The target was a thioredoxin-dependent peroxiredoxin from Hyphomicrobiales.

Target sequence: MQKQKKSDQPSEDRPQREAAPLGIQLSAYERESRTRRPDFAAAYDALVARLEALDRGDIGPKLGERMPSFMMPDQKGRLVSLESLLRSGPAVISLNRGHWCPYCKMELRSLAASHDRIKGLGASVVAIMPETAQATADYVRENDLPFPVLSDIDLGYALSLDLIFWVGAEVQRLYQEAGVALDQYQGRDGYFLPMAAKFIVGRDGLVKARQVNIEFRERMEPETIVGVLEQLRAGL

Starting minibinder: MTEIEINSDDPEVRRRAEAFLAAAEKVLRRHGLDEDADIRLTVTVDGRIITMRLDVEVNGQRYTFVHQVRLS

Predicted complex (target, then binder):
């Protein structure tokens, strides 16, 4: 369902203004989606409930732990490592589900709008997605993202973080029926996704802040990121 | 039903490989996908880069996970 050619009627989730806080935008989209596709809404609610019963968001690297290293290509095919990011300051690491996810799109556009403030506080930003370099290159260009998007094409990094989940047979069926072809987007079989997550890693390699979103329709606010970076810069 | 192939004697490479396998087994168990799973872990080292490939087959479905990291 891609309708789009009415260039003089932008959706309420653009322009940047003045735009509502990210959480407000995400909630508005979720309410609309529940009306349009109650079958997806029910399946998503059941998925979230199942994942919360398995874990209450206490998965992945914890505060004060060393962030596991990585080496992954960016959208231009250049290898980026955690160590190279940390040479210049703290790193903001965003794990995202893919280009097909509207919640990720809203989140990354909001992060892009805050990027100059984050950079001014001495930090770099990367997003990580389980998609091909071509898909990430298109995504960066289409959304004018000012930071790299790394390819975790086979979910190996997310797995090493304990941040992947199986969507389950019901969601898999609905995705297949709706044309959300994860196997094509990710270039592999199976229906695993990364947990949406955000980590702020200090120059010392330690996790300074984290949010793992088992409820994937929620995301960390950019103001939370800025606040953490201000504290790090102040030595707190 | 688990096969492991590592082309290095470096203890750090083995430690990382075992951690990656353990992470996969934990995820499979969490989601009830561990019964009758066939797992193959292949670890290659080329210079300072470790590549860990995990192939899992269960219930007629195949899953592949690949992680690369630079040895320090």
């Amino acid at each position: 369902m891609q309708k789009q050619k009415k260039s003089d009627q932008p959706s309420e989730d653009r322009p940047q203004r003045e735009a509502a806080p990210l959480g407000i935008q995400l909630s508005a989209y979720e309410r609309e989606s529940r009306t349009r596709r109650p079958d997806f809404a029910a399946a998503y609610d059941a998925l979230v409930a199942r994942l919360e019963a398995l874990d209450r968001g206490d998965i992945g690297p914890k505060l004060g732990e060393r962030m596991p290293s990585f080496m992954m290509p960016d959208q231009k095919g250049r290898l980026v490592s955690l160590e190279s990011l940390l040479r210049s300051g703290p790193a903001v690491i965003s794990l995202n589900r893919g280009h097909w996810c509207p919640y990720c799109k809203m989140e990354l556009r909001s992060l892009a709008a805050s990027h100059d403030r984050i950079k001014g506080l001495g930090a770099s930003v990367v997003a990580i997605m389980p998609e091909t370099a071509q898909a990430t290159a298109d995504y960066v260009r289409e959304n004018d993202l000012p930071f790299p998007v790394l390819s975790d094409i086979d979910l190996g990094y997310a797995l090493s973080l304990d941040l992947i989940f199986w969507v389950g047979a019901e969601v898999q069926r609905l995705y297949q029926e709706a044309g959300v072809a994860l196997d094509q987007y990710q270039g592999r079989d199976g229906y695993f996704l990364p947990m949406a997550a955000k980590f702020i890693v200090g120059r010392d390699g330690l996790v300074k802040a984290r949010q793992v979103n088992i409820e994937f329709r929620e995301r960390m606010e950019p103001e939370t990121i800025v606040g953490v970076l201000e504290q790090l810069r102040a030595g707190l | 039903m688990t096969e492991i192939e590592i082309n290095s004697d470096d203890p750090e490479v083995r430690r990382r490989a075992e951690a990656f396998l353990a992470a996969a087994e934990k995820v499979l168990r969490r989601h009830g996908l561990d019964e009758d799973a066939d797992i193959r872990l292949t670890v290659t080292v080329d210079g300072r880069i470790i590549t860990m490939r995990l192939d899992v087959e269960v219930n007629g479905q195949r899953y592949t996970f690949v992680h690369q990291v630079r040895l320090s």

Every structure and binding effect here was predicted by computation, not measured.

## Round 1: R16M and Y63R

We begin with R16M, in the binder's first helix, and Y63R, on its fourth strand. R16 only grazed target S69, while Y63 lay against target G190 and F192.

Put simply, the pair was predicted to make the binder stick less tightly, so the starting design remained the parent. M16 found no lasting partner, and R63 leaned on target R188 instead. Trading an aromatic contact for neighbouring positive charges probably hurt, though neither substitution was tested alone.

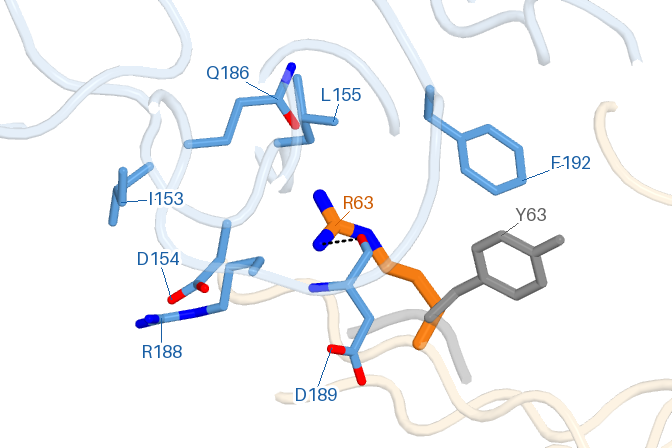
Y63R near target R188 and F192, with the old side chain gray, the new one orange and target residues blue. Dashes in these pictures mark polar contacts in a single prediction; the discussion ignores those that don't recur across predictions.

## Round 2: T64V and V66T

Next came T64V and V66T, on the fourth strand. T64 brushed target D154 and R188; V66 rested on D154 and made backbone hydrogen bonds with it and target G156.

When binding was computed, the pair helped, and both were carried forward. V64 hardly reached D154, but T66 hydrogen-bonded to it and kept the backbone link to G156. Binder H31 also gained a bond to target W166's backbone, while binder V69 left target S69. Threonine offers valine's branched shape plus a hydroxyl suited to aspartate, a plausible but unisolated advantage.

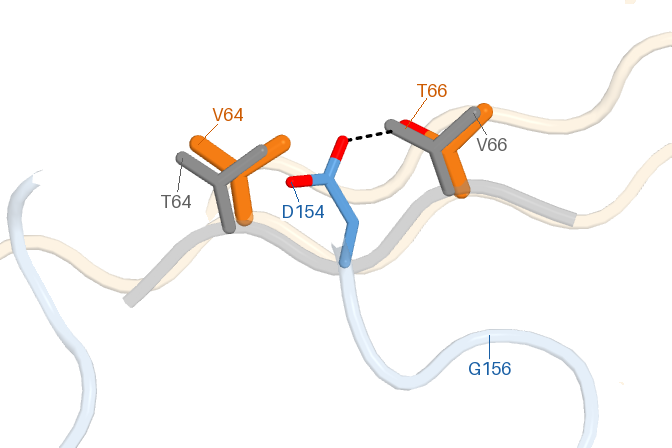
V66T and T64V beside target D154 and G156.

## Round 3: I49Q and L54F

I49Q and L54F altered the binder's third strand, where I49 touched target M71 and binder L54 skimmed target L159.

For predicted binding, the combination was highly detrimental, and it was dropped. Q49 still met M71, but F54 held no steady contact. Binder A23 lost L159, and binder H31 lost its new bond, hinting that the binder's first helix had shifted.

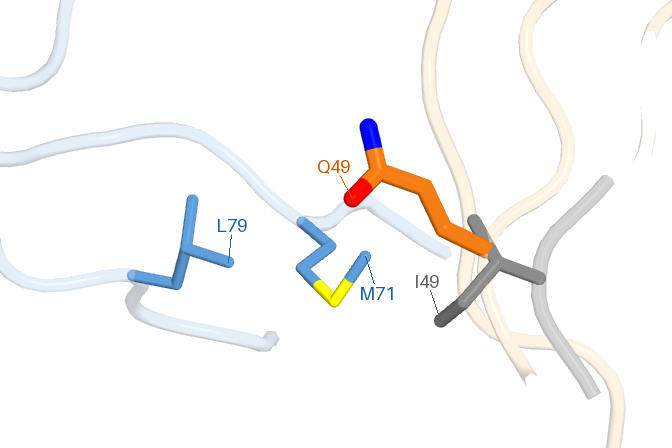
I49Q with target M71 and L79.

## Round 4: H31I

H31I replaced a first-helix histidine that nestled against target F165 and W166, hydrogen-bonding to target R50 and the W166 backbone.

On this prediction, H31I would weaken binding, so the parent stood. I31 touched target F192 instead, and among other rearrangements, binder L33 lost W166. Isoleucine's side chain cannot hydrogen-bond, which likely made it a poor match for this partly polar site.

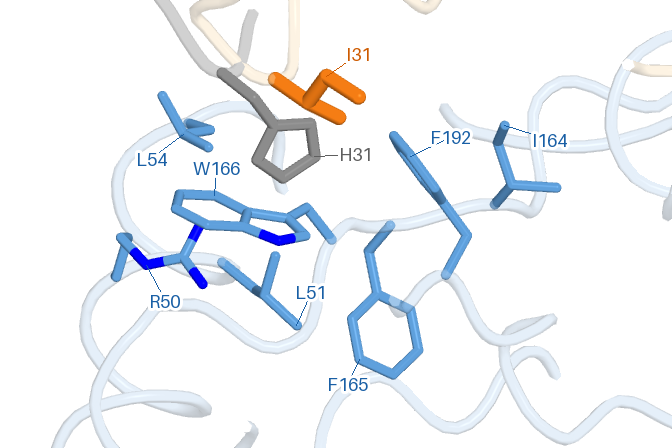
H31I among target R50, F165, W166 and F192.

## Round 5: L54P and Q68E

This round combined L54P and Q68E. Binder L54, on the third strand, scarcely met target L159; Q68, on the fourth, paired backbone to backbone with target M71.

These substitutions in the binder greatly weakened modelled binding and were discarded. The variant could not be placed reliably on the target, leaving no contacts to interpret. Proline lacks the backbone NH used in strand pairing, so it may have damaged the binder's own sheet.

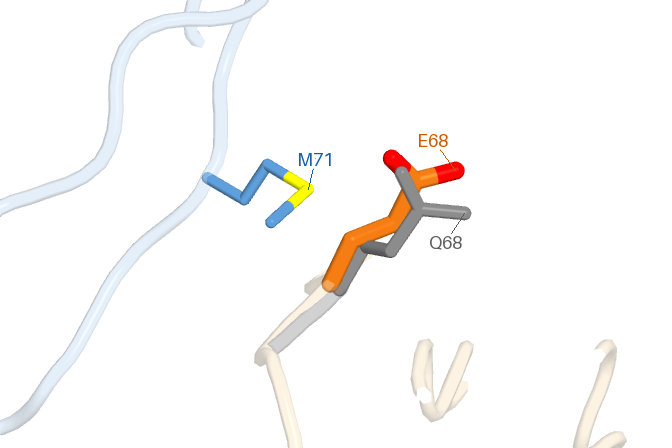
Q68E beside target M71.

## Round 6: F65M

F65M changed a fourth-strand phenylalanine seated against target L155, L159, I164 and F192.

As a variant of the parent, F65M was a far weaker predicted binder and was not kept. Methionine retained L159 and I164 but lost L155 and F192. Being hydrophobic was apparently insufficient: a slim, flexible chain could not cover the patch as the broad ring had.

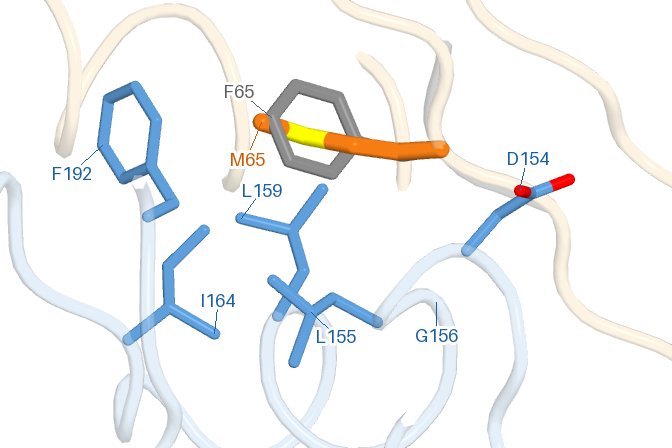
F65M among target L155, L159, I164 and F192.

## Round 7: F65A and Q68N

F65A and Q68N revisited the fourth strand, with its ring on that hydrophobic patch and its backbone bond from Q68 to target M71.

Simply put, the binder was expected to hold far less tightly, and the parent stayed. A65 only skirted target D154, G156 and L159, and N68 hardly reached target F70 and M71. Given round 6, losing the ring probably explained much of this, although Q68N may have contributed.

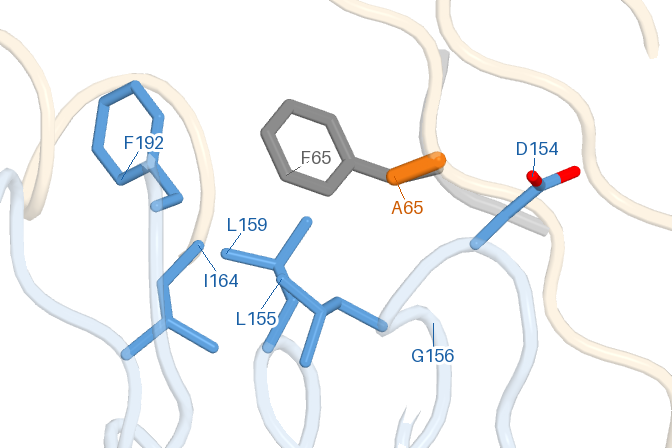
F65A near target D154, G156 and L159.

## Round 8: A23W and A24Y

A23W and A24Y put large aromatics on the first helix. A23 had sat against target L159, with A24 just within its reach.

In the computed evaluation, the pair hurt binding badly and was set aside. No trustworthy arrangement of the complex emerged. Together, the rings may have overcrowded the space between helix and target, or disturbed the binder's fold.

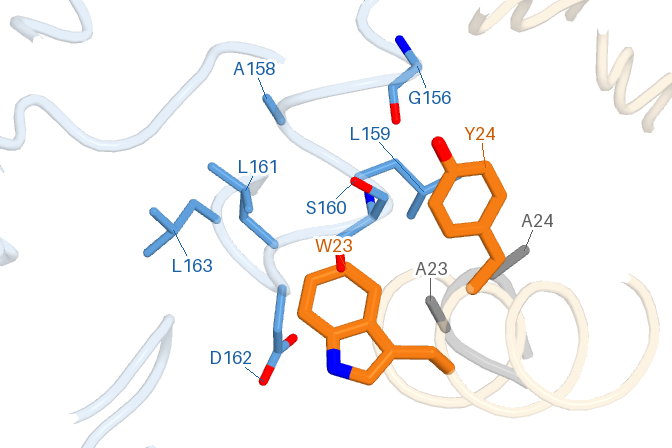
A23W and A24Y laid onto the parent's pose, near target L159, S160 and D162.

## Round 9: N59L and H67L

Then came N59L, in a binder loop, and H67L, on the fourth strand. N59 had no stable target partner, while H67 lay against target G156 and Y157.

For binding in the model, the pair was beneficial, and this became the parent. Binder L59 now reached target W166, and L67 kept the histidine's partners. A new nonpolar contact with tryptophan seemed the likeliest reason, but leucine might also have suited Y157 better.

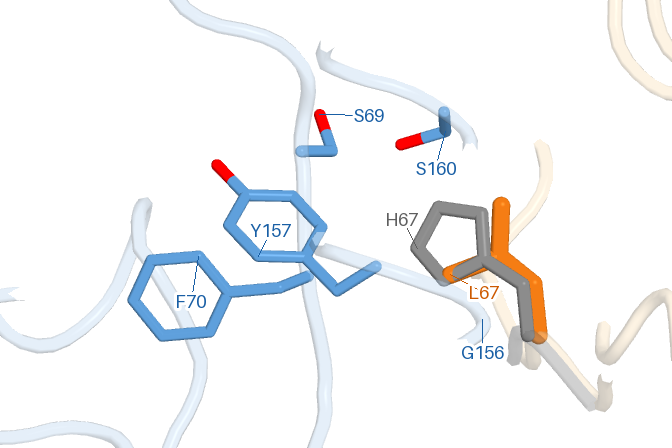
H67L beside target G156 and Y157.

## Round 10: H31W and Y63G

H31W and Y63G came together. On the first helix, H31 bonded to target R50 and W166 and touched target L54 and F165; on the fourth strand, Y63 covered target G190 and F192.

On this prediction, binding would be much weaker, so neither was retained. W31 met target L51, L54, F165 and M195 and bonded to target I164's backbone, but histidine's bonds were gone. G63 merely grazed F192, and binder L59 lost W166. The new contacts apparently could not repay those losses, and glycine may have loosened the strand.

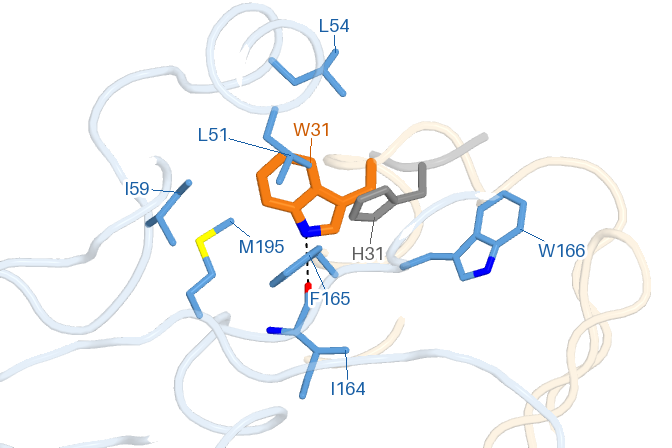
H31W among target L51, L54, F165 and M195.

## Round 11: A24I

A24I enlarged a first-helix alanine that made only glancing contact with target L159.

This substitution in the binder strengthened predicted binding and joined the parent. I24 settled against L159, while binder V27 left that residue. Binder V64 gained target D154 and R188, and binder R53 drew near the like-charged R188. Isoleucine probably filled spare room, where round 8's paired aromatics may have been too bulky.

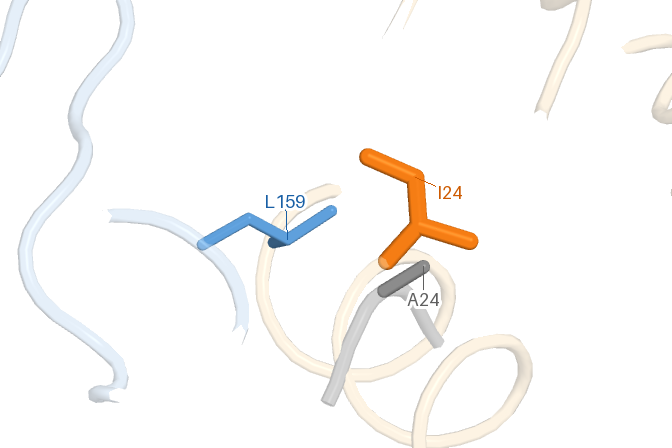
A24I next to target L159.

## Round 12: R30Y and Y63V

R30Y replaced a first-helix arginine that touched target L54 and formed a salt bridge with target D162. Y63V replaced the fourth-strand ring lying on target G190 and F192.

Compared with the parent, this variant was a weaker binder in the model and went no further. Y30 kept L54 without the salt bridge, and V63 kept only F192. Either the missing charge or the smaller footprint could have been responsible.

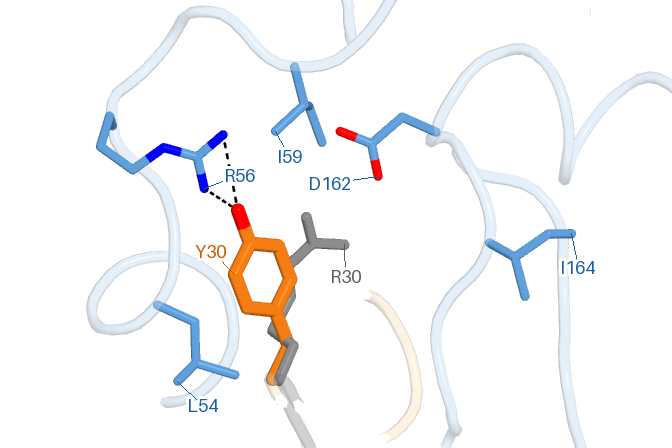
R30Y near target L54 and D162.

## Round 13: L33V and R53K

L33V shortened a loop residue resting on target W166, and R53K changed the third-strand arginine close to target R188.

In plain terms, the pair left the binder's predicted grip much looser, and it was rejected. Neither new side chain held a target contact. Binder I49 picked up target M71, but binder H31 lost target F165 and its W166 backbone bond, and binder V64 lost R188. Valine was perhaps too short to reach W166, though this round alone could not separate the substitutions.

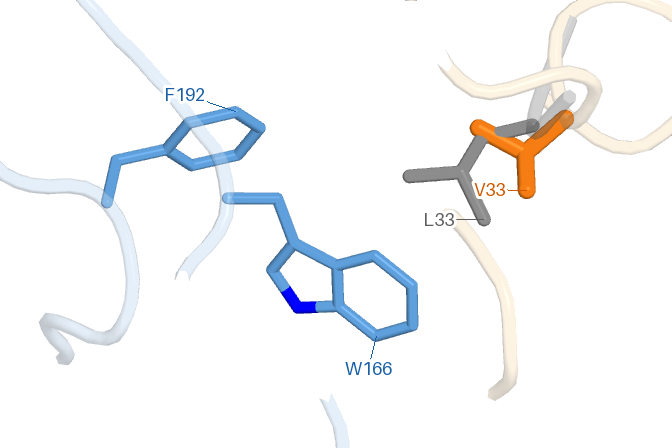
L33V with target W166 and F192.

## Round 14: V27I

V27I slightly lengthened a first-helix side chain that leaned on target I164 and F192.

When evaluated computationally, it neither helped nor hurt binding appreciably, and the parent kept valine. I27 had the same partners, suggesting that the site had room for the extra carbon but little to gain from it.

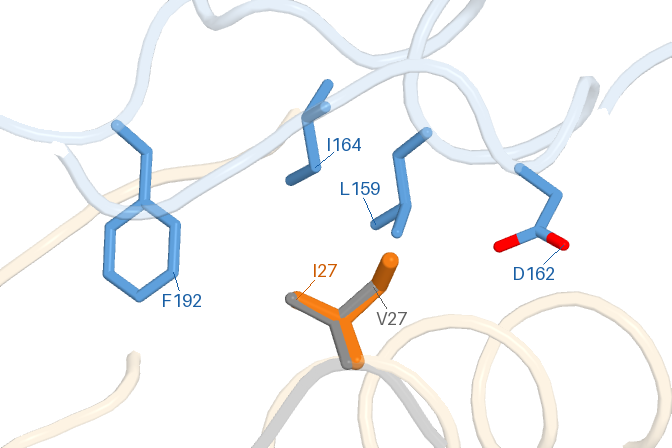
V27I beside target I164 and F192.

## Round 15: L33V

Now L33V came alone, again replacing the loop leucine against target W166.

For computed binding, it was severely detrimental, so leucine stayed. V33 made no lasting target contact, and among other shifts, binder L59 also lost W166 and binder V27 lost target F192. This substitution could thus have accounted for round 13 without R53K. Leucine's reach apparently supported the surrounding hydrophobic cluster.

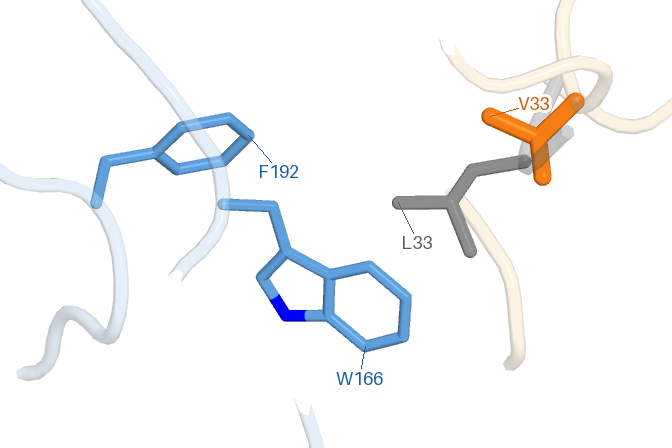
L33V on its own, near target W166 and F192.

## Round 16: R30K and L59K

R30K and L59K introduced lysines into the first helix and a loop. R30 had touched target L54 and paired with target D162; binder L59 had rested on target W166.

By this prediction, the pair would make binding weaker, and the parent was unchanged. K30 preserved arginine's contacts and added a salt bridge to target D55, whereas K59 came away from W166 and binder V64 lost target D154. That pointed to L59K as the likelier cause, without proving it.

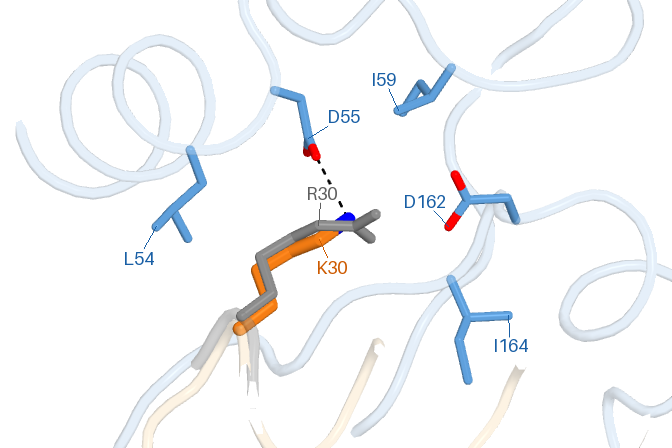
R30K among target L54, D55 and D162.

## Round 17: Y63P and F65R

Y63P and F65R replaced the fourth strand's aromatics. Y63 had contacted target G190 and F192, and F65 target L155, L159, I164 and F192.

Together in the binder, they sharply weakened expected binding and were not adopted. The model gave no dependable bound structure. Proline probably distorted the strand, while arginine would have pushed a charge into a hydrophobic patch.

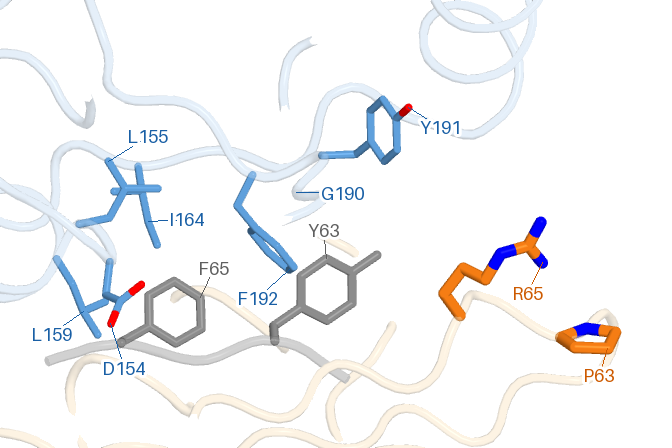
F65R and Y63P laid onto the parent's pose, near target L155, L159, I164 and F192.

## The design and its lessons

The best design overall came from round 11. It carried A24I, N59L, T64V, V66T and H67L, and was predicted to bind far better than the start, with a confidently modelled interface.

Final sequence: MTEIEINSDDPEVRRRAEAFLAAIEKVLRRHGLDEDADIRLTVTVDGRIITMRLDVEVLGQRYVFTLQVRLS

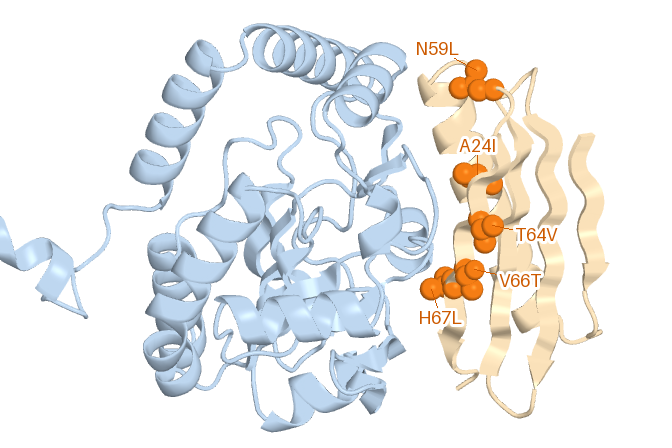
The final complex, with the target pale blue, the binder pale orange and side chains that differ from the start as orange spheres.

So what did this target want? On the binder's fourth strand, the predictions favored aromatics: F65 across target L155, L159, I164 and F192, and probably Y63 against target G190 and F192. They also favored T66, hydrogen-bonded to target D154 and G156, along with nonpolar V64 and L67, though each arrived as part of a pair.

On the binder's first helix, they favored isoleucine at 24 against target L159, valine or isoleucine at 27, and hydrogen-bonding histidine at 31, facing target R50 and W166. Positive charges at 26 and 30 complemented target D162. In the binder's loops, leucine at 33, and probably at 59, suited target W166.

The predictions argued against shortening binder L33, giving up the ring at 65 or trading H31's polar contacts for hydrophobic ones. Less directly, the paired substitutions warned against prolines in the strands, large aromatics at both 23 and 24, and charges facing the target's hydrophobic surfaces.